# Side-chain replacements in a minibinder against the Tol-pal system-associated acyl-CoA thioesterase

Target, the thioesterase from Pseudomonadota: MLEYKLPIRVYIEDTDAGGIVYYVNYLKYFERARTELIRSMGVDKTAVMEDGSVFVVTSASIDYLLPARLDDEIVARATVIDAGGASIVFEQAVSRGDEILARGKVTAALTDGQTGRPKRMPVALRSALKAAVNSSEVTDDR

Starting binder, 63 residues: SNALYATAEEAAEDLLRLVAEFWKPDLPFGFVVILIERVPVADRVVEITFEHTPEGSRVLAVR

The predicted pose of the binder on its target:
């Protein structure tokens, strides 16, 4: 499985007075999806790892295509499309049925939580990321 | 229309405030986060580039 899918119900707290999701909440939906993707690779503590390492987003882009609305059932999506010694590139989207509401890319780097210096990923995590990248490249001749 | 903003200036100002609140955690010295948002404004799409540093967030470009 190459893409992590996180089902989300849009609640009123995420919307403006007209029931449209605030743009910042798409960034939060992206974050939840990639956090769960990393958890699925065996990283039990994703916000601050056991050795004090922290993933920091270093760059991101997002295209807002169609609005999500109050009570929508949406899916936040994350796929690993590249991984380096200290970095991960995610391709992400938010969908509602067959419609893509937002899409983008996120680059995160592993850093020392005390000093902020870049850290090399543990071998087990890097292996899982490499396998995920290879699986993404093989999917979908549909 | 699906646009939340009538002008690029309105979008940049509102999104800057939201980005600043979202990216609150301190960054290591020398780290720069670049965020590019492509946002419907009236009947067009505006690209806004934000920079977030330990000193704060700012708009770098509006296209």

Every structure and binding verdict here came from computation, with no experimental measurement behind it.

The site combined an exposed strand edge with a neighbouring helix. Binder I34, I36 and R38 made backbone hydrogen bonds along target T58, A60, I62 and Y64, extending the target's sheet. On the helix, target Y23 met binder L4, Y5, L15 and V39, while binder F22 rested against target V24, L27 and K28.

Each variant was made from, and compared with, the best design so far, called the incumbent.

## L4->V and L15->F

This variant of the starting design was predicted to be the weaker binder. The shorter valine in the N-terminal loop only grazed target Y23, while F15, in the binder's helix, kept that contact and added target Y64. The extra aromatic contact may not have repaid the lost packing, though neither replacement was tested alone.

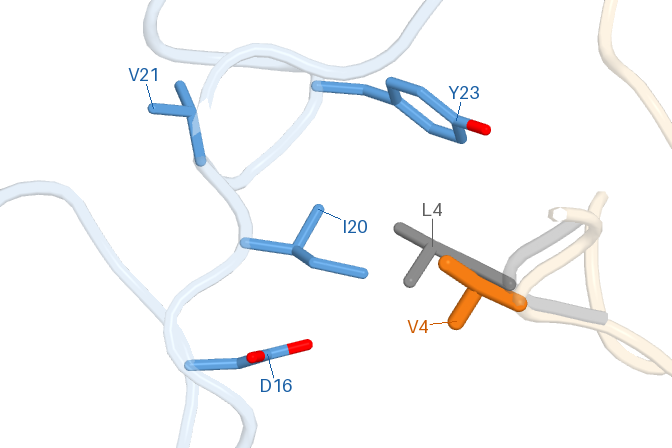
L4->V beside target D16, I20, V21 and Y23, with the old side chain gray, the new one orange and target residues blue. Dashes in these pictures mark polar contacts in a single prediction; only those that persist from model to model count as bonds in the text.

## L35->R

This replacement seemed to hurt predicted binding badly. Leucine had reached from the binder's strand to target L27 and A60, and with arginine no reliable complex emerged. Putting a long, charged side chain into that nonpolar spot was probably too costly.

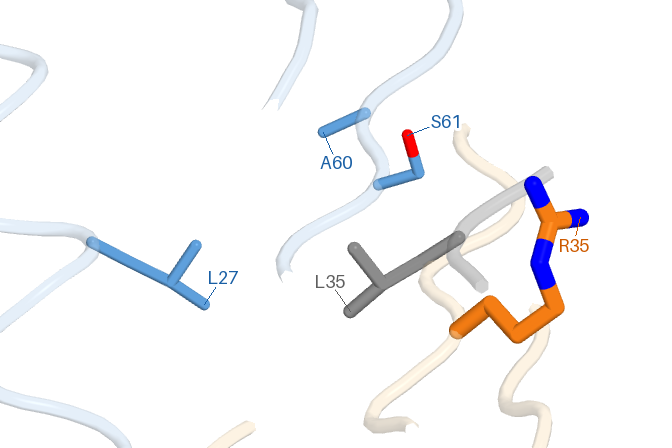
L35->R with target L27, A60 and S61.

## V33->L and R38->M

Together, these strand replacements weakened predicted affinity. L33 added target S59 to its contacts with V57 and T58, and binder W23 picked up target L27. M38 preserved the backbone hydrogen bonds and still lay against target D63, but could not form arginine's salt bridge to it. That loss plausibly outweighed the added packing.

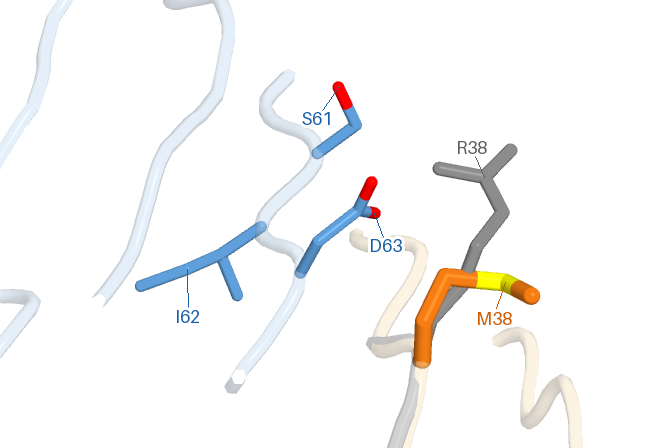
R38->M with target S61, I62 and D63.

## L35->G

With glycine here, a great deal of predicted affinity was lost. Nothing remained to fill the space against target L27 and A60, and the binder could not be placed with confidence. Glycine also tends to destabilize strands. Taken with arginine, this suggested a need for nonpolar bulk.

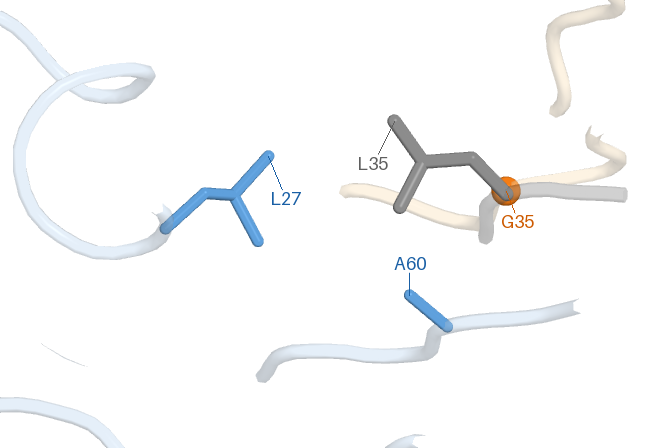
L35->G with target L27 and A60.

## Y5->I and P28->T

Modelled binding deteriorated after these two loop replacements. I5 hardly reached target Y23, where tyrosine had packed, and binder L4 lost its hold on the same ring. T28 gave up only a glancing contact with target G116, so thinner packing around target Y23 seemed the likelier cause.

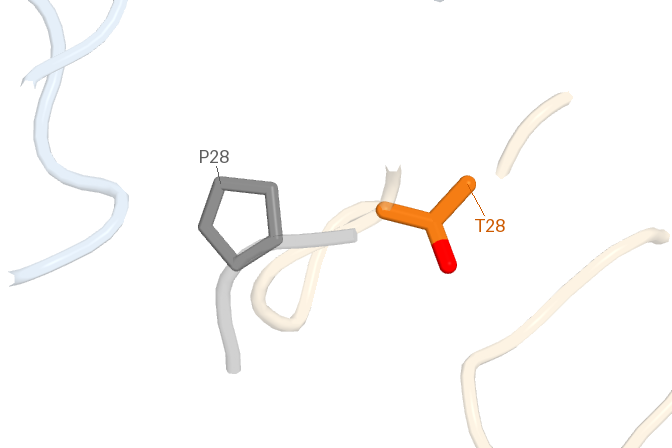
P28->T, with the old binder laid onto the new pose and no target residue near enough to draw.

## L27->K and I36->L

The computed verdict on this pair was strongly destabilizing for binding. Binder L27, in a loop, had only brushed target V56, whereas I36 had paired with target A60 and I62 and leaned on S61. No dependable pose was found. Losing a beta-branched residue, which favors strands, may have mattered, but the lysine's share could not be separated.

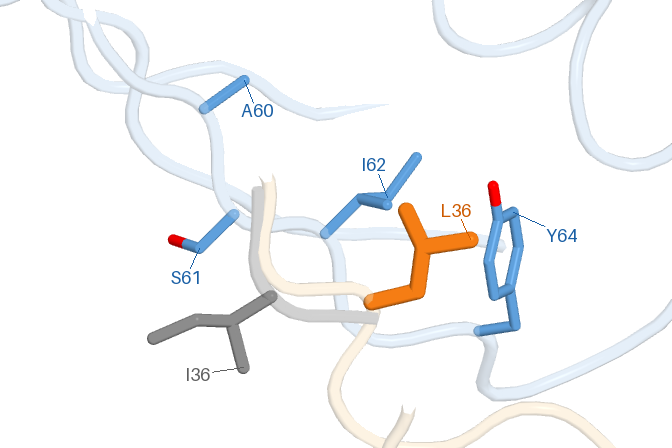
I36->L with target A60, S61, I62 and Y64.

## D26->R and F31->N

Built from the still unchanged starting design, this variant was predicted to be the stronger binder. D26, at the end of the binder's helix, had made no lasting contact, while arginine formed a salt bridge with target E31. In the following loop, N31 kept phenylalanine's contact with target V56, although both it and binder V33 lost target T58.

The new charge pair is an appealing explanation, and removing a partly exposed ring could also have helped. Both replacements were carried forward in the new incumbent.

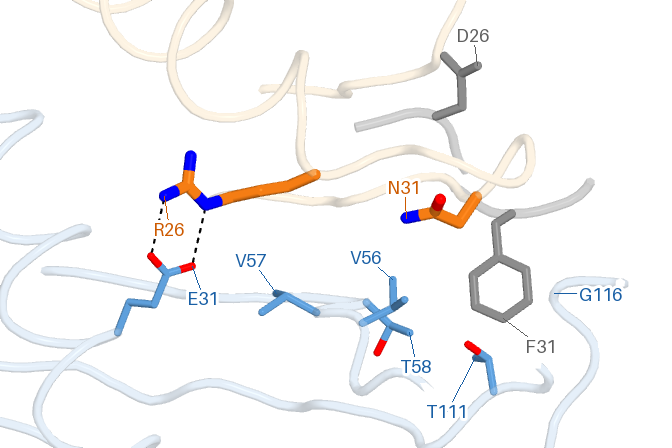
D26->R and F31->N with target E31, V56, V57 and T58.

## R38->Y

Tyrosine appeared to do severe damage to predicted binding. Arginine had supplied backbone pairing with target I62 and Y64 plus the salt bridge to D63, and the variant had no trustworthy pose. A rigid, neutral ring probably suited this acidic neighbour poorly.

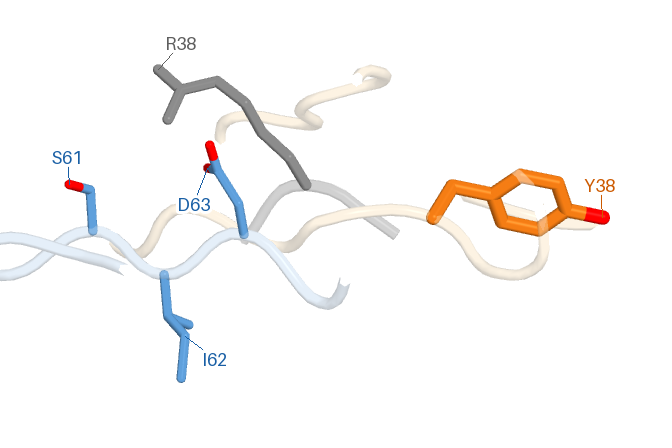
R38->Y laid onto the earlier design's pose, with target S61, I62 and D63.

## I36->M and R38->V

This pair sharply weakened predicted affinity. The side chains still touched target S61 and D63, but the salt bridge disappeared. M36 also lost its backbone hydrogen bond to target I62, and V38 its bond to target Y64. The sheet pairing seemed to have frayed, a reminder that backbone bonds can depend on the side chains around them.

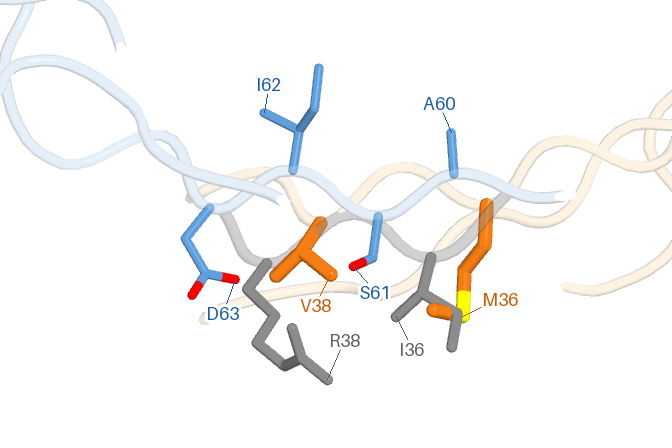
I36->M and R38->V with target A60, S61, I62 and D63.

## L4->R

As a result of L4->R, predicted affinity was gained. In the incumbent, leucine only skimmed target Y23. Arginine packed against target Y22 and Y23 and formed a salt bridge with D16 in a target loop. Its long side chain can lie along aromatic rings while delivering a charge beyond them, which likely explained the fit. This variant became the incumbent.

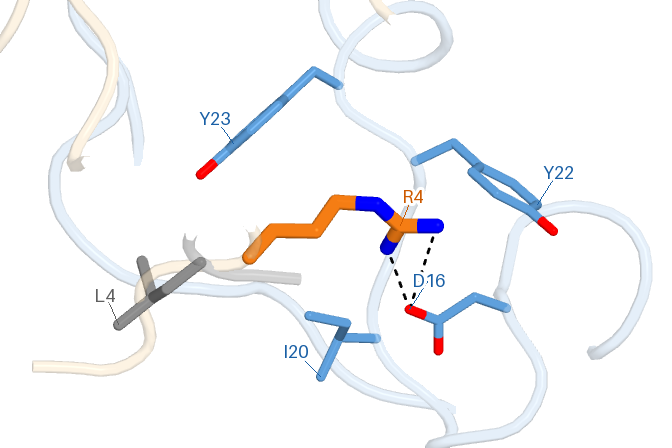
L4->R with target D16, I20, Y22 and Y23.

## N2->P

Modelled binding remained comparable after this replacement. Asparagine, near the binder's N-terminus, had rested on target P67, and proline found no steady partner. That peripheral contact apparently contributed little, and the incumbent stayed.

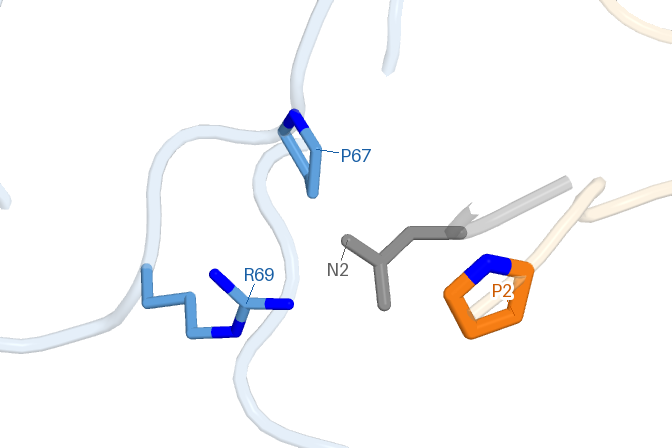
N2->P with target P67 and R69.

## E37->D and P40->R

These strand replacements were computed to be heavily destabilizing for binding. E37 had packed against target I62 and Y64 and hydrogen-bonded to Y64, a ring that binder P40 also covered. In a shifted pose, D37 made backbone bonds to target I62 and Y64 but sat close to the like-charged D63, while R40 merely grazed target Y23 and L65.

Binder W23 and V32 gained contacts as Y5, F29 and V33 lost some. Charge repulsion and poorer cover of target Y64 may both have contributed.

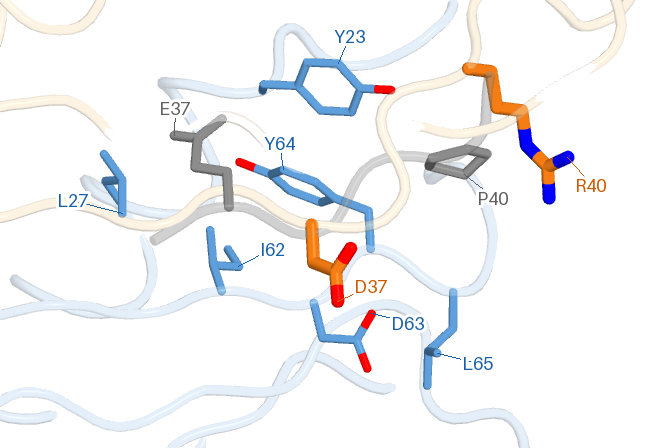
E37->D and P40->R with target Y23, I62, D63, Y64 and L65.

## R4->T

Against the incumbent, the threonine variant was the weaker binder in the prediction. The salt bridge to target D16 and the packing on Y22 and Y23 vanished. The pose moved, binder Y5 left target Y23, and new contacts from binder L18, F22 and V32 evidently did not compensate. This supported the idea that position 4 benefited from reach and positive charge.

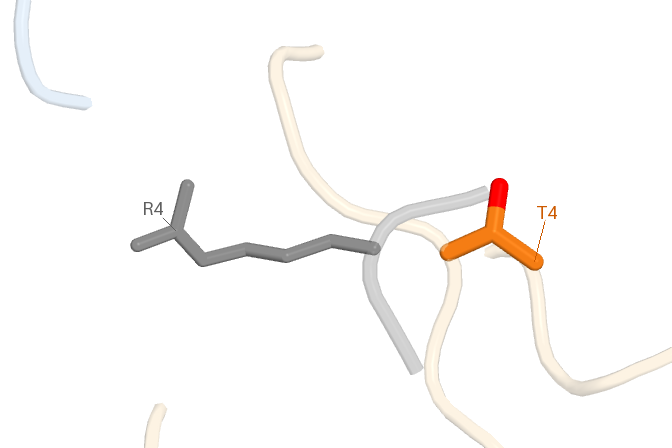
R4->T, with the old binder laid onto the new pose and no target residue within drawing distance.

## V33->T

This change seemed to hurt modelled binding. Valine had packed against target V57, whereas threonine, in a shifted pose, made backbone bonds to target T58 and A60. Binder R4 and Y5 came off the target's tyrosines, although L18 and W23 gained packing. Threonine has nearly valine's shape, so its hydroxyl was probably unwelcome at a nonpolar contact.

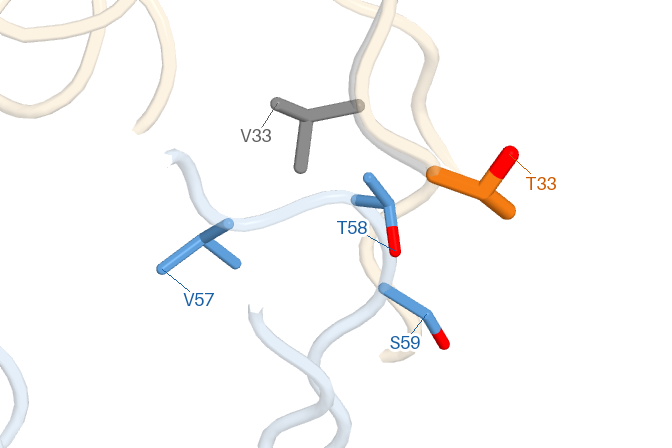
V33->T with target V57, T58 and S59.

## F29->Y and I34->Q

This pair left predicted affinity about where it was. In the binder's loop, Y29 kept phenylalanine's contacts with target G113 and G116 but lost V54 and V56. Q34 made the same backbone bonds to target T58 and A60 as isoleucine, suggesting that this position worked mostly through its main chain. Neither replacement was kept.

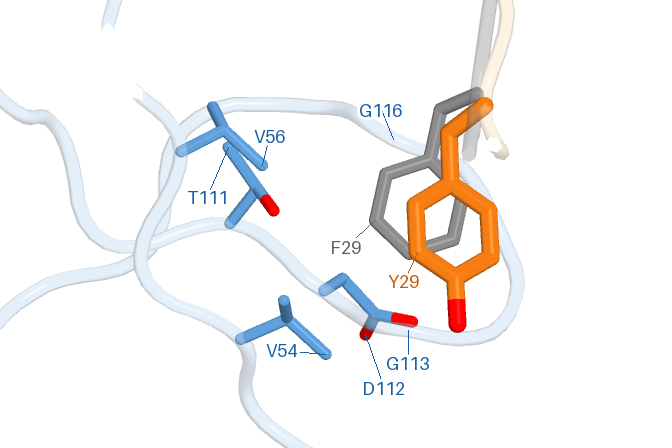
F29->Y with target V54, V56, G113 and G116.

## Y5->E and P40->L

Much predicted affinity was lost through these replacements. E5 no longer engaged target Y23, and L40 only brushed target Y23 and Y64, where proline had sat against Y64. Binder R4 also lost its salt bridge and aromatic contacts. Glutamate may have unsettled the N-terminal loop, but leucine's poorer fit could have mattered too.

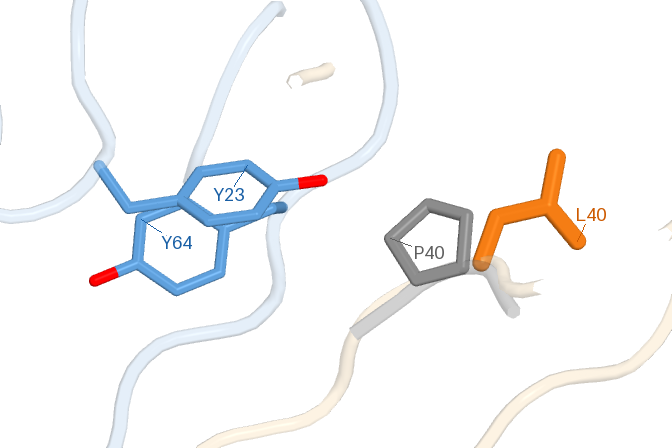
P40->L with target Y23 and Y64.

## E37->D

Predicted binding deteriorated with this replacement alone. Aspartate, one methylene shorter, lost glutamate's packing on target I62 and Y64 and its hydrogen bond to Y64. The pose shifted, leaving D37 backbone-bonded to target I62 and again near the negative D63. Binder R4 and Y5 lost packing, while F22 and W23 found new partners. The same charge was apparently insufficient without glutamate's length.

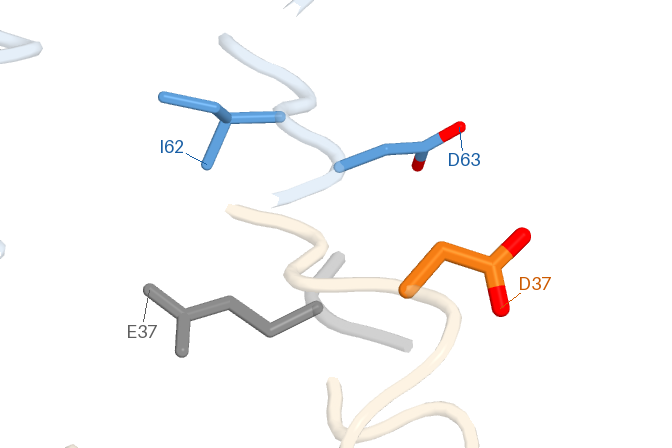
E37->D with target I62 and D63, the old binder laid onto the new pose.

## P28->Y and F29->P

The computed verdict on this loop pair was stabilizing for binding. In the incumbent, P28 touched target V56, and F29 covered target V54, V56, G113 and G116. Afterwards Y28 took over target V54, V56 and G113, while P29 lightly skirted the target loop from G113 to G116. Binder R4 lost its contact with target Y22.

In effect, the ring and the proline traded places. The contacts alone did not explain the gain, though a more favorable loop shape is possible. Both replacements entered the incumbent.

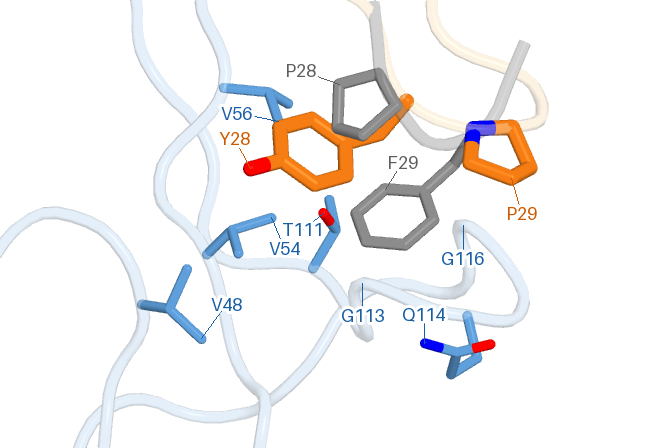
P28->Y and F29->P with target V54, V56, G113, Q114 and G116.

## N2->D and V32->P

This variant was predicted to bind more weakly than the incumbent. N2 by then had no steady contact, and aspartate gained a salt bridge to target R69. P32, like valine, scarcely touched target V57 and T58, but neighbouring binder N31 moved its hydrogen bond from the backbone of target V57 to that of G116. Proline may have distorted the approach to the strand by more than a peripheral salt bridge could repay.

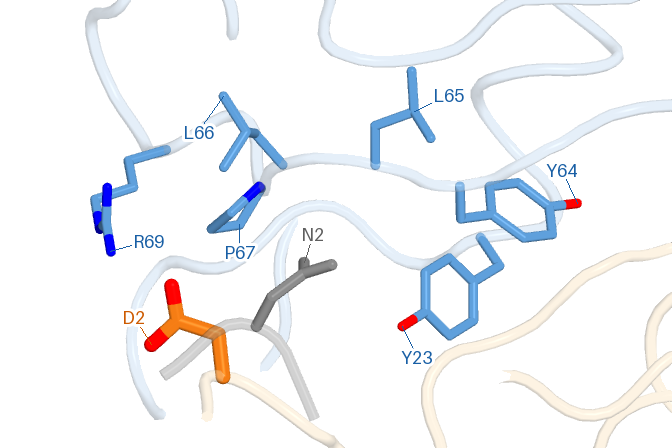
N2->D with target Y23, Y64, P67 and R69.

## The resulting design and what the target wants

The best design carried L4->R, D26->R, P28->Y, F29->P and F31->N. It was predicted to bind far better than the start, with a confidently modelled interface.

Its sequence: SNARYATAEEAAEDLLRLVAEFWKPRLYPGNVVILIERVPVADRVVEITFEHTPEGSRVLAVR

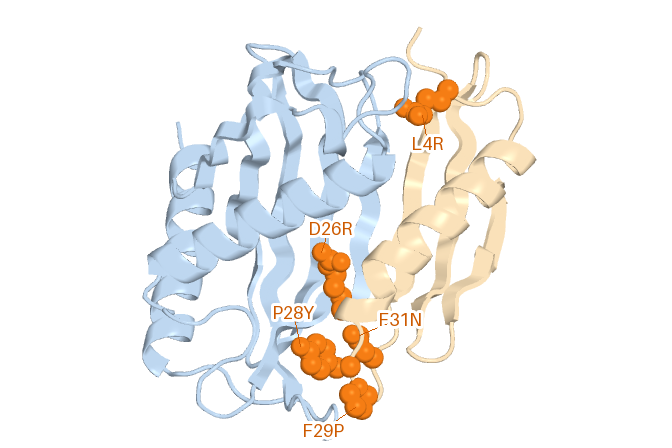
The whole final complex, with the target pale blue, the binder pale orange and side chains that differ from the start as orange spheres.

The predictions favored a binder strand paired with the target's edge from T58 to Y64. Along it, they preferred valine at 33 against target V57, leucine at 35 against target L27 and A60, glutamate at 37 reaching target Y64, and arginine at 38 beside target D63. Binder I36 and P40 also looked worth keeping, although each was only replaced alongside another residue.

Around the strand, the favored design surrounded target Y23 with binder R4, Y5, L15 and V39, and set F22 against the target helix. Arginines at 4 and 26 met target D16 and E31, an aromatic loop residue covered target V54 and V56, and binder N31 bonded to the backbone of target V57. Of the retained replacements, only R4 was tested alone.

The predictions argued against charge or glycine at binder position 35, a hydroxyl at 33, a shorter acid at 37, neutral residues at 38 and thinner packing around target Y23. Binder positions 2 and 34 appeared more tolerant. Extra contacts elsewhere did not rescue variants that gave up the strand's key interactions.